Client: How does a binder grip a site made largely of polar and charged side chains, with only a few hydrophobic ones among them? Water already satisfies those polar groups. The target is a carbohydrate binding domain-containing protein from Terrimicrobium sacchariphilum, and the binder is a nanobody.

Target: MSDGEETPTGWVCSSFRDSSPLVLTRDTEVFATGPASLRVHAESAEAQGNVSQTFVAPGGTFTVAGSIKADKSLRATVQLQEKNDAGERIASHEIAAGKEDWKTFEKTITLQDQTARCVLILNVKGQGNAWLDEIVVK

Starting nanobody: EVQLQASGGGLVQPGGSLRLSCAASGISLSLYKMSWYRQAPGKQREVVATIDEFDFISYQDSVEGRFTISRDMAKNTVYLQMNSLKPEDTAVYFCNARHVEYPSVQYWGQGTQVTVSS

Predicted starting complex, target first:
Amino acid sequence: MSDGEETPTGWVCSSFRDSSPLVLTRDTEVFATGPASLRVHAESAEAQGNVSQTFVAPGGTFTVAGSIKADKSLRATVQLQEKNDAGERIASHEIAAGKEDWKTFEKTITLQDQTARCVLILNVKGQGNAWLDEIVVK
Amino acid sequence: EVQLQASGGGLVQPGGSLRLSCAASGISLSLYKMSWYRQAPGKQREVVATIDEFDFISYQDSVEGRFTISRDMAKNTVYLQMNSLKPEDTAVYFCNARHVEYPSVQYWGQGTQVTVSS
């Protein structure tokens, strides 16, 4: 979230339709804890997709925590997936769902032995904005 | 060489079912967002269903509940199960693989014709 303008560093944005894209932005106006948050914007009601960040599995047990906010018109959910060395999904963990007010989440996950990478994923469908802030892996 | 071979099209009556297959070679499906597109005569090509590298699935509204996209990693193949087919589903169907890190890198299969007619 320190990259600034258009696309925050380390997050990948993927849209179902090129004609109804998701736009990823560093938001300095709406945040849970400043100075900025990650904002996903869907201009058209047909928008669907996700933004994700991959990190090396920390091993054993860890906690993912953060804050989420979403417009009522944009359904937003957070999931964490475990992937093996070949990049195949081997587990999924539901983490949070967005609400109009900022909501904190905190979930402790025990990784499978074969897990090489974790992917934190914000899935969205609809129109409007969703925000993530204070993302921590501890 | 990368190849996507789409098959399984045909002529079917309204209400019928077909299963399309898209066998990939030269790529690993884990690195690609896989989609089915269709193009009816006189219309623009449109995305029908997508399964991404996270196994999240998206459908065009007109097919949701009737079509199911899936993949078999062992066979490196993507499927589109089409149930409750309607005449408006008549089109040439194409599979597409788009690289998850470099979206300009993509591959198209040859089309397979689906015709829904009484």
């Amino acid at each position: 979230m320190s990259d600034g303008e258009e696309t925050p560093t380390g997050w990948v944005c993927s849209s179902f339709r090129d004609s109804s894209p998701l736009v990823l932005t560093r938001d300095t106006e709406v945040f849970a804890t400043g100075p900025a948050s990650l904002r996903v914007h869907a201009e058209s009601a047909e928008a669907q997709g996700n933004v994700s960040q991959t990190f090396v599995a920390p091993g054993g047990t860890f906690t993912v925590a953060g804050s989420i906010k979403a417009d009522k018109s944009l359904r937003a959910t957070v999931q964490l997936q475990e992937k093996n060395d070949a990049g195949e999904r081997i587990a999924s963990h539901e983490i949070a769902a967005g609400k109009e007010d900022w909501k904190t989440f905190e979930k402790t996950i025990t990784l499978q032995d074969q897990t090489a990478r974790c992917v934190l994923i914000l899935n969205v469908k609809g129109q409007g904005n969703a925000w993530l802030d204070e993302i921590v892996v501890k | 060489e990368v190849q996507l071979q789409a098959s399984g099209g045909g002529l079917v009556q309204p209400g019928g079912s077909l299963r399309l297959s898209c066998a990939a070679s030269g790529i690993s499906l884990s690195l690609y967002k896989m989609s089915w597109y269709r193009q009816a005569p006189g219309k623009q090509r449109e995305v029908v269903a997508t399964i991404d590298e996270f196994d999240f699935i998206s459908y065009q509204d007109s097919v949701e509940g009737r079509f199911t996209i899936s993949r078999d990693m062992a066979k490196n193949t993507v499927y589109l199960q089409m149930n409750s087919l309607k005449p408006e589903d008549t089109a040439v169907y194409f599979c597409n693989a788009r690289h998850v890190e470099y979206p300009s890198v993509q591959y198209w299969g040859q089309g397979t014709q689906v015709t829904v007619s009484s």

Consultant: It has to replace the hydrogen bonds it displaces and cover what nonpolar surface it can. Every structure and outcome here reflects a computed picture of the interface, not a measurement. Numbering is sequential along each chain, not an antibody scheme.

Client: What comes of changing the binder's Ser30 to Asn in CDR1, with Phe54 to Thr and Phe56 to Val in CDR2?

Consultant: Predicted affinity is much lower, with no reliable binding geometry. Phe54 originally covers target Val119, Ile121 and their polar neighbours, while Phe56 lies against target Gln79, Ile121 and Asn123. Losing both rings probably hurts, though the three mutations aren't separated.

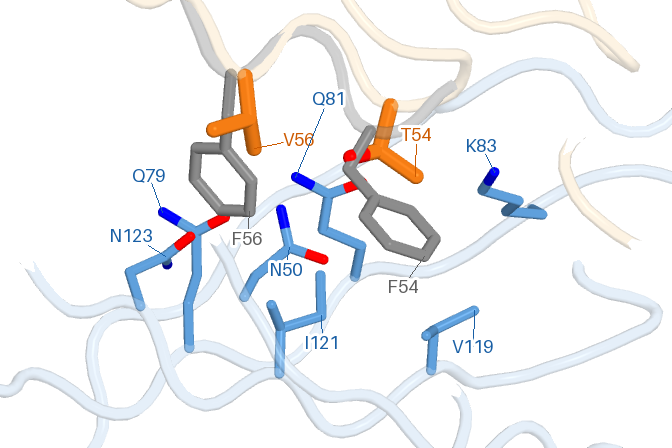
Phe54 to Thr and Phe56 to Val on the earlier pose, with old side chains gray, new ones orange, and target residues, including Val119 and Ile121, blue. The close-ups each come from a single predicted structure, whose polar contacts are dashed; the description keeps to bonds found in a majority of the models.

Client: And Asp52 to Ser alone, in CDR2?

Consultant: This candidate also has much lower predicted affinity. Asp52 hydrogen-bonds to target Asn50, and the shorter serine may not reach, but its complex is too uncertain to tell.

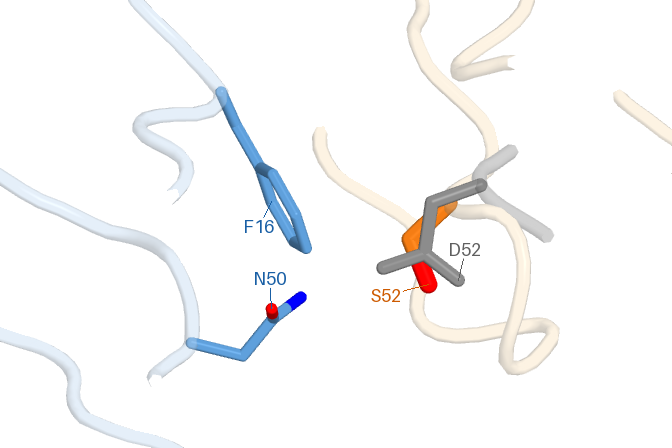
Asp52 to Ser beside target Phe16 and Asn50.

Client: What about Asp55 to Ala and Phe56 to His in CDR2, plus Arg98 to Asn in CDR3?

Consultant: Predicted affinity is far lower, and no convincing complex forms. The mutations remove a phenyl ring and two salt bridges, from Asp55 to target Arg89 and from Arg98 to target Asp18. Any could matter. The starting design remains the current lead.

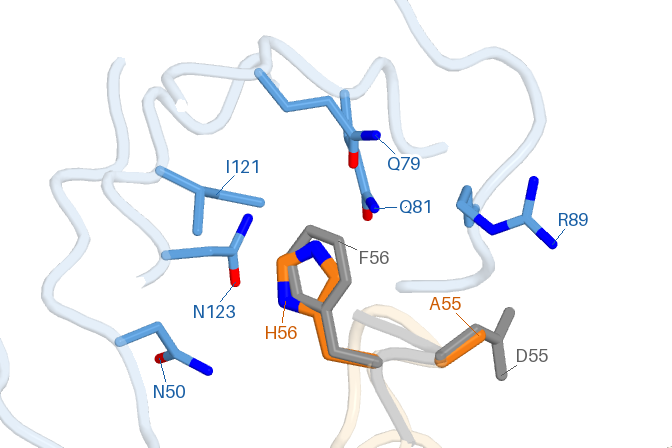
Phe56 to His and Asp55 to Ala on the earlier pose, near target Arg89 and Ile121.

Client: Ser30 to Asp?

Consultant: Predicted affinity is much higher, making this the current lead. Ser30 hydrogen-bonds to the backbone of target Ala86, whereas Asp30 only grazes that loop, so its contacts don't explain the gain. Negative charge may suit the basic target residues nearby. Elsewhere, binder Lys33 and Asp52 meet target Phe16, and the Ile57 backbone bonds to target Gln48.

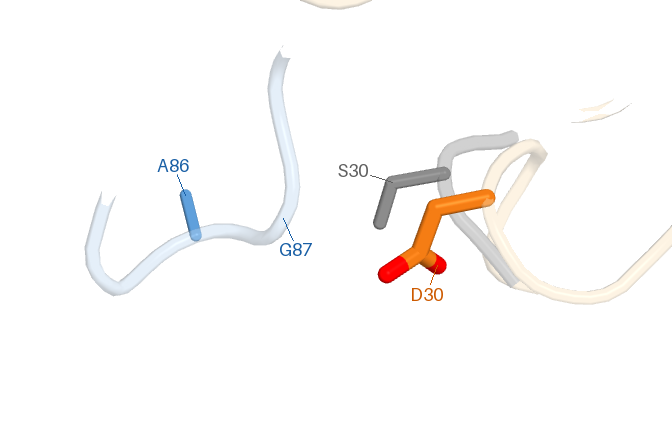
Ser30 to Asp beside target Ala86 and Gly87.

Client: How about Glu53 to Gln and Ser58 to Ala in CDR2, with Val100 to Ala in CDR3?

Consultant: Together they give higher predicted affinity, and all three carry forward. Gln53 keeps the backbone bond to target Lys83. Ala58 stays against target Phe16 but gives up a hydrogen bond to target Gln48. Ala100 makes only light contact, while neighbouring Glu101 settles against target Val12. No single mutation can take the credit.

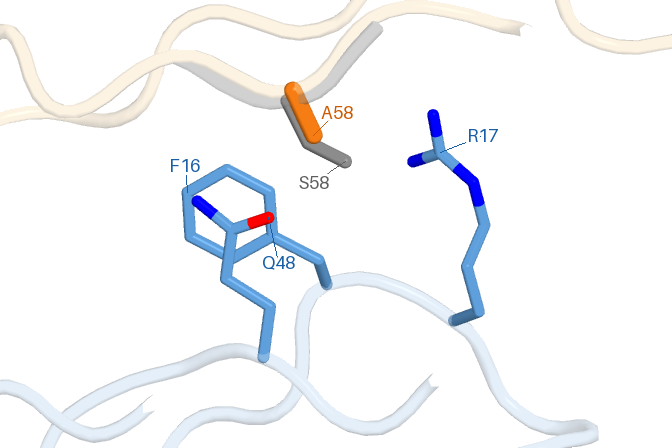
Ser58 to Ala near target Phe16, Arg17 and Gln48.

Client: Glu101 to Asp, in CDR3?

Consultant: Predicted affinity is lower. The charge is unchanged, but the side chain is one carbon shorter and hardly reaches target Val12, suggesting that length matters.

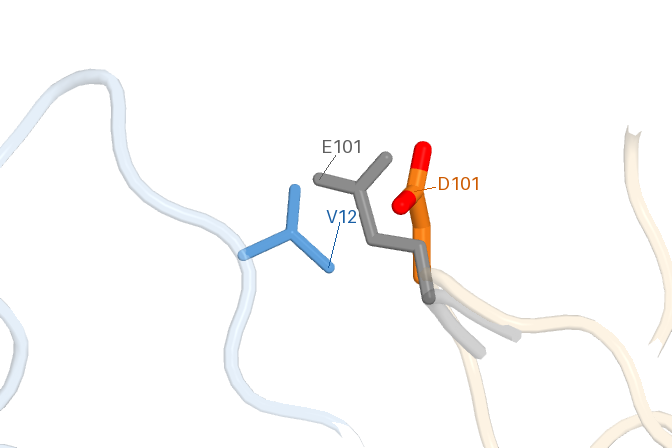
Glu101 to Asp beside target Val12.

Client: What of Asp30 to Ser, with Thr50 to Ile and Phe54 to Ala in CDR2?

Consultant: That combination lowers predicted affinity, and the binder shifts. In the current lead, Asp30 now forms a salt bridge with target Arg117 and Thr50 hydrogen-bonds to target Arg17. Both links vanish, and of the ring's broad footprint Ala54 covers only target Ile121.

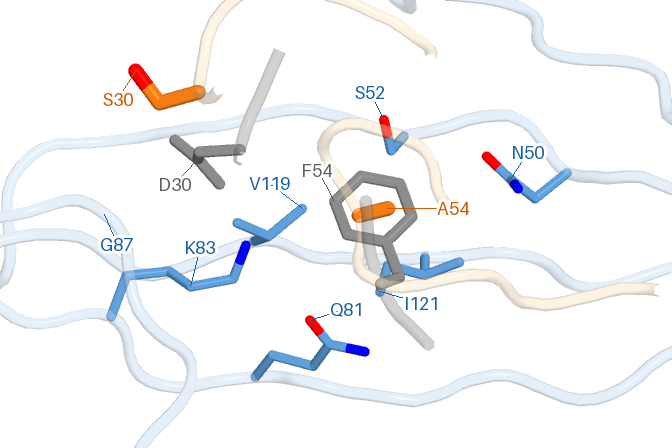
Phe54 to Ala and Asp30 to Ser, with target Lys83, Gly87, Val119 and Ile121.

Client: Lys33 to Tyr, in CDR1?

Consultant: Predicted affinity comes out lower. Lysine hydrogen-bonds to target Ser14 and the Ser15 backbone. Tyrosine instead rests on target Ser14 and Phe16 and bonds to target Asn50. Those contacts look reasonable and leave the drop unexplained.

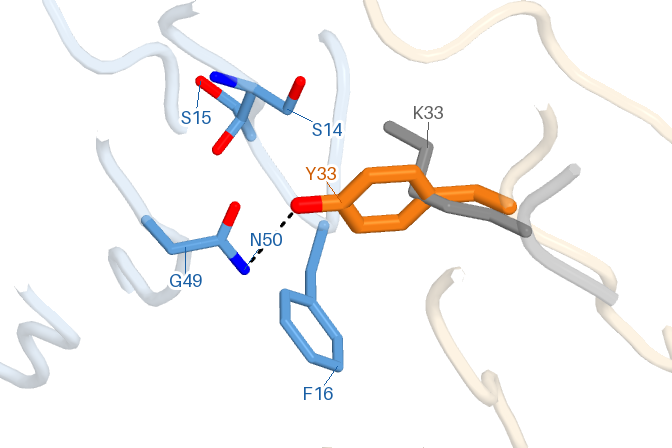
Lys33 to Tyr among target Ser14, Ser15, Phe16 and Asn50.

Client: Suppose we combine Lys33 to Val, Thr50 to Met and Ala58 to Met?

Consultant: The result is lower predicted affinity. Met58 spreads over target Phe16, Arg17 and Gln48, but the hydrogen bonds from Lys33 and Thr50 are gone. The added bulk apparently doesn't pay in this combination.

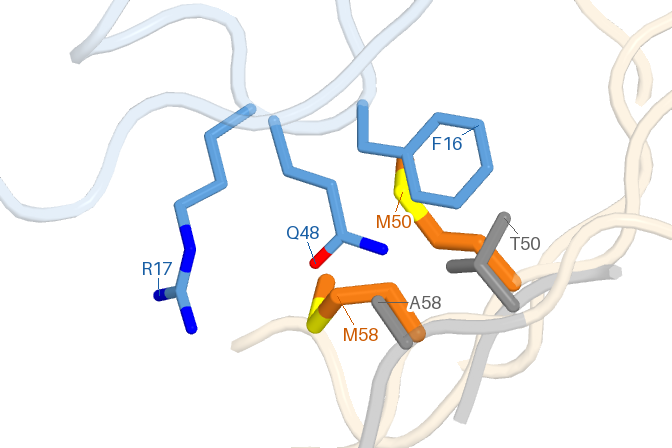
Ala58 to Met and Thr50 to Met near target Phe16, Arg17 and Gln48.

Client: Phe54 to Leu by itself?

Consultant: Predicted affinity is lower. Leucine still covers target Val119 and Ile121 but loses target Asn50, Ser52 and Lys83. Hydrophobicity alone seems insufficient, since a flat ring also lies across the polar rim of this patch.

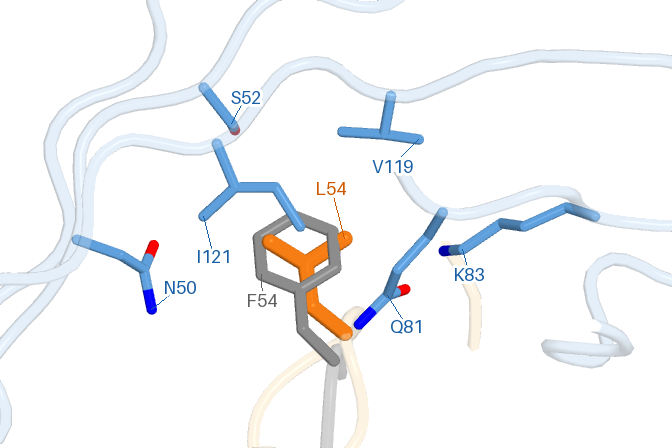
Phe54 to Leu with target Asn50, Ser52, Lys83, Val119 and Ile121.

Client: And Lys33 to Glu, Asp55 to His and Phe56 to Val?

Consultant: Here predicted affinity is much lower, and the binder has no dependable placement. The candidate reverses a charge, removes the acid paired with target Arg89, and takes a ring away from target Phe16, Ile121 and Asn123. Their separate costs are unknown.

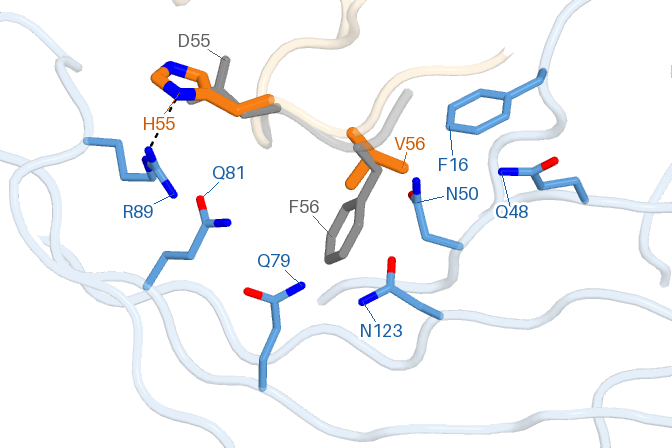
Phe56 to Val and Asp55 to His on the earlier pose, near target Phe16, Arg89 and Asn123.

Client: What does Phe54 to Ser do?

Consultant: It makes predicted affinity much lower, and the binder moves. Serine gains a hydrogen bond to target Ser52 and keeps the backbone bond to target Gln81, but most of the packing disappears. A small polar group appears a poor trade for that buried surface.

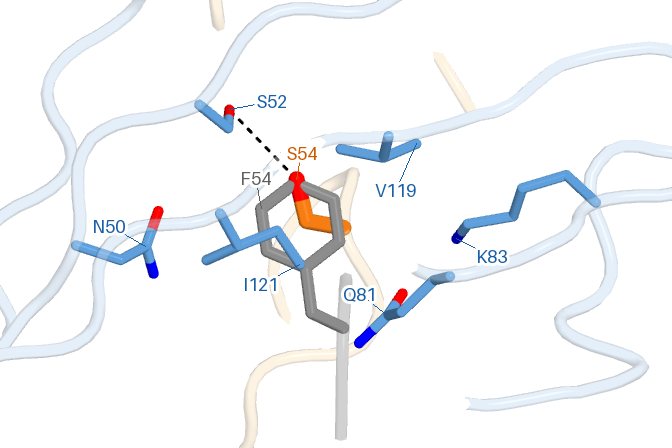
Phe54 to Ser near target Ser52, Gln81 and Ile121.

Client: Lys33 to Ile?

Consultant: Predicted affinity is higher, so this becomes the current lead. Isoleucine gives up lysine's hydrogen bonds and merely brushes target Ser14 and Ser15. The benefit may be indirect: binder Arg98 now bonds to the backbones of target Ser15 and Phe16, and framework Met73 meets target Gly87. The Tyr33 and Val33 candidates also gain the Ser15 bond, so that alone can't explain it.

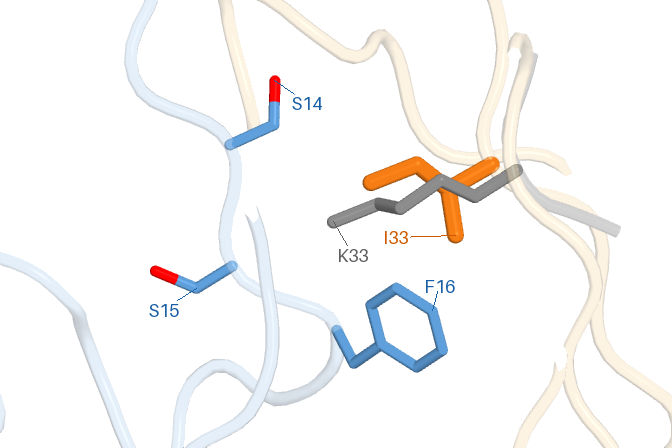
Lys33 to Ile beside target Ser14, Ser15 and Phe16.

Client: How do Asp30 to Glu, Phe54 to Asn and, also in CDR2, Ile57 to Glu fare?

Consultant: Their predicted affinity is far lower. Asp30 by now pairs with target Lys83 and Arg117, and Glu30 holds neither. Asn54 hydrogen-bonds to target Lys83 but covers less than the ring. Position 57 loses its backbone bond to target Gln48, and Asp55 its bridge to target Arg89.

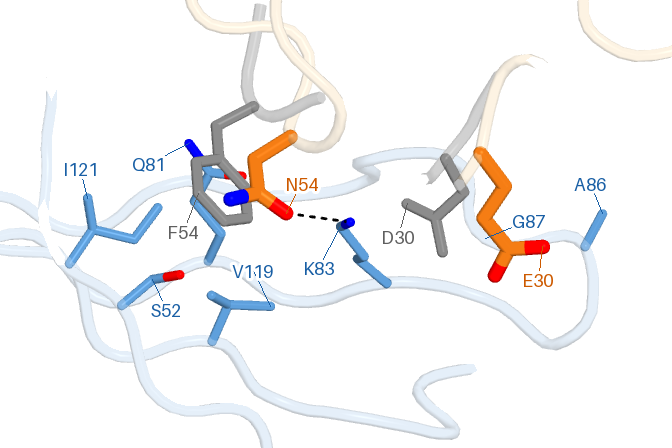
Phe54 to Asn and Asp30 to Glu near target Lys83, Ala86, Gly87 and Ile121.

Client: Arg98 to Gln?

Consultant: Predicted affinity is lower. Arginine bridges to target Asp18 and bonds to the backbones of target Ser15 and Phe16, while glutamine scarcely touches that stretch. Both charge and reach probably count.

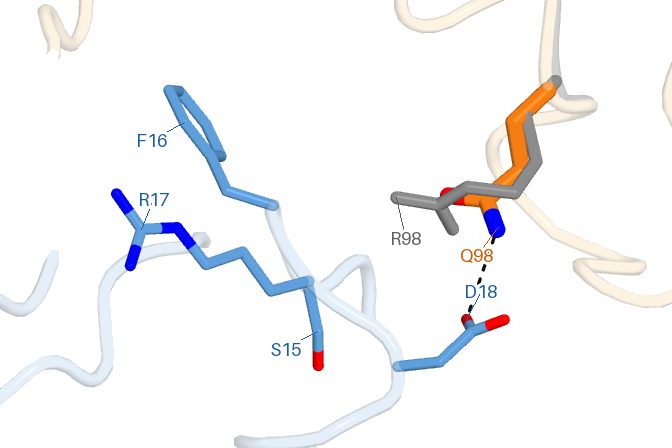
Arg98 to Gln with target Ser15, Phe16 and Asp18.

Client: Gln53 to Lys?

Consultant: This gives lower predicted affinity. The backbone bond to target Lys83 survives, but binder Asp30 and Met73 lose their packing against target Gly87. Repulsion between the two lysines is a plausible cause.

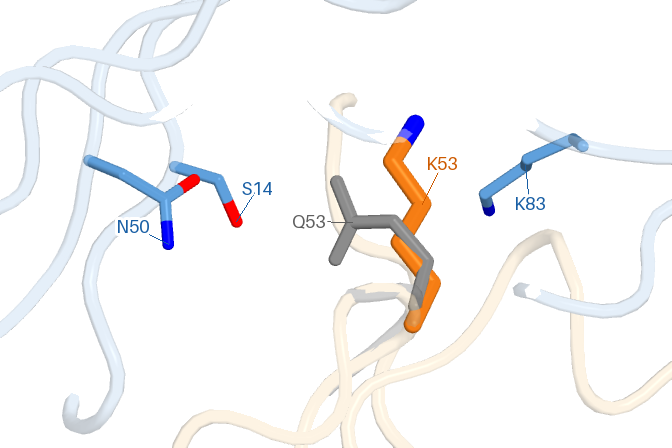
Gln53 to Lys near target Ser14, Asn50 and Lys83.

Client: Which design is best overall?

Consultant: The one carrying Ser30 to Asp, Lys33 to Ile, Glu53 to Gln, Ser58 to Ala and Val100 to Ala. Its predicted affinity is much higher than the starting design's, and its interface is modelled with confidence.

Final nanobody: EVQLQASGGGLVQPGGSLRLSCAASGISLDLYIMSWYRQAPGKQREVVATIDQFDFIAYQDSVEGRFTISRDMAKNTVYLQMNSLKPEDTAVYFCNARHAEYPSVQYWGQGTQVTVSS

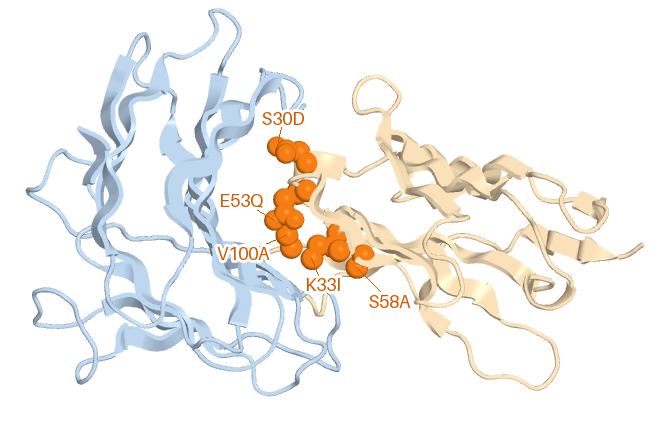
The final complex, with the target pale blue, the binder pale orange and the mutated side chains as orange spheres.

Client: So what does this target want from a binder?

Consultant: The predictions favor an aromatic CDR2 centre ringed by matched charges. Phe54 covers target Val119 and Ile121, with Phe56 alongside, though Phe56 is only ever changed in combination. Asp52 supplies a hydrogen bond to target Asn50. Around them, Asp30 faces target Lys83 and Arg117, Asp55 faces target Arg89, and Arg98 faces target Asp18.

They also favor isoleucine over lysine or tyrosine at binder position 33, glutamate's reach at 101 and, less certainly, small side chains at 50 and 58 against target Phe16. They argue against shrinking the rings, breaking the salt bridges, replacing Asp52 with serine or putting a positive charge at 53.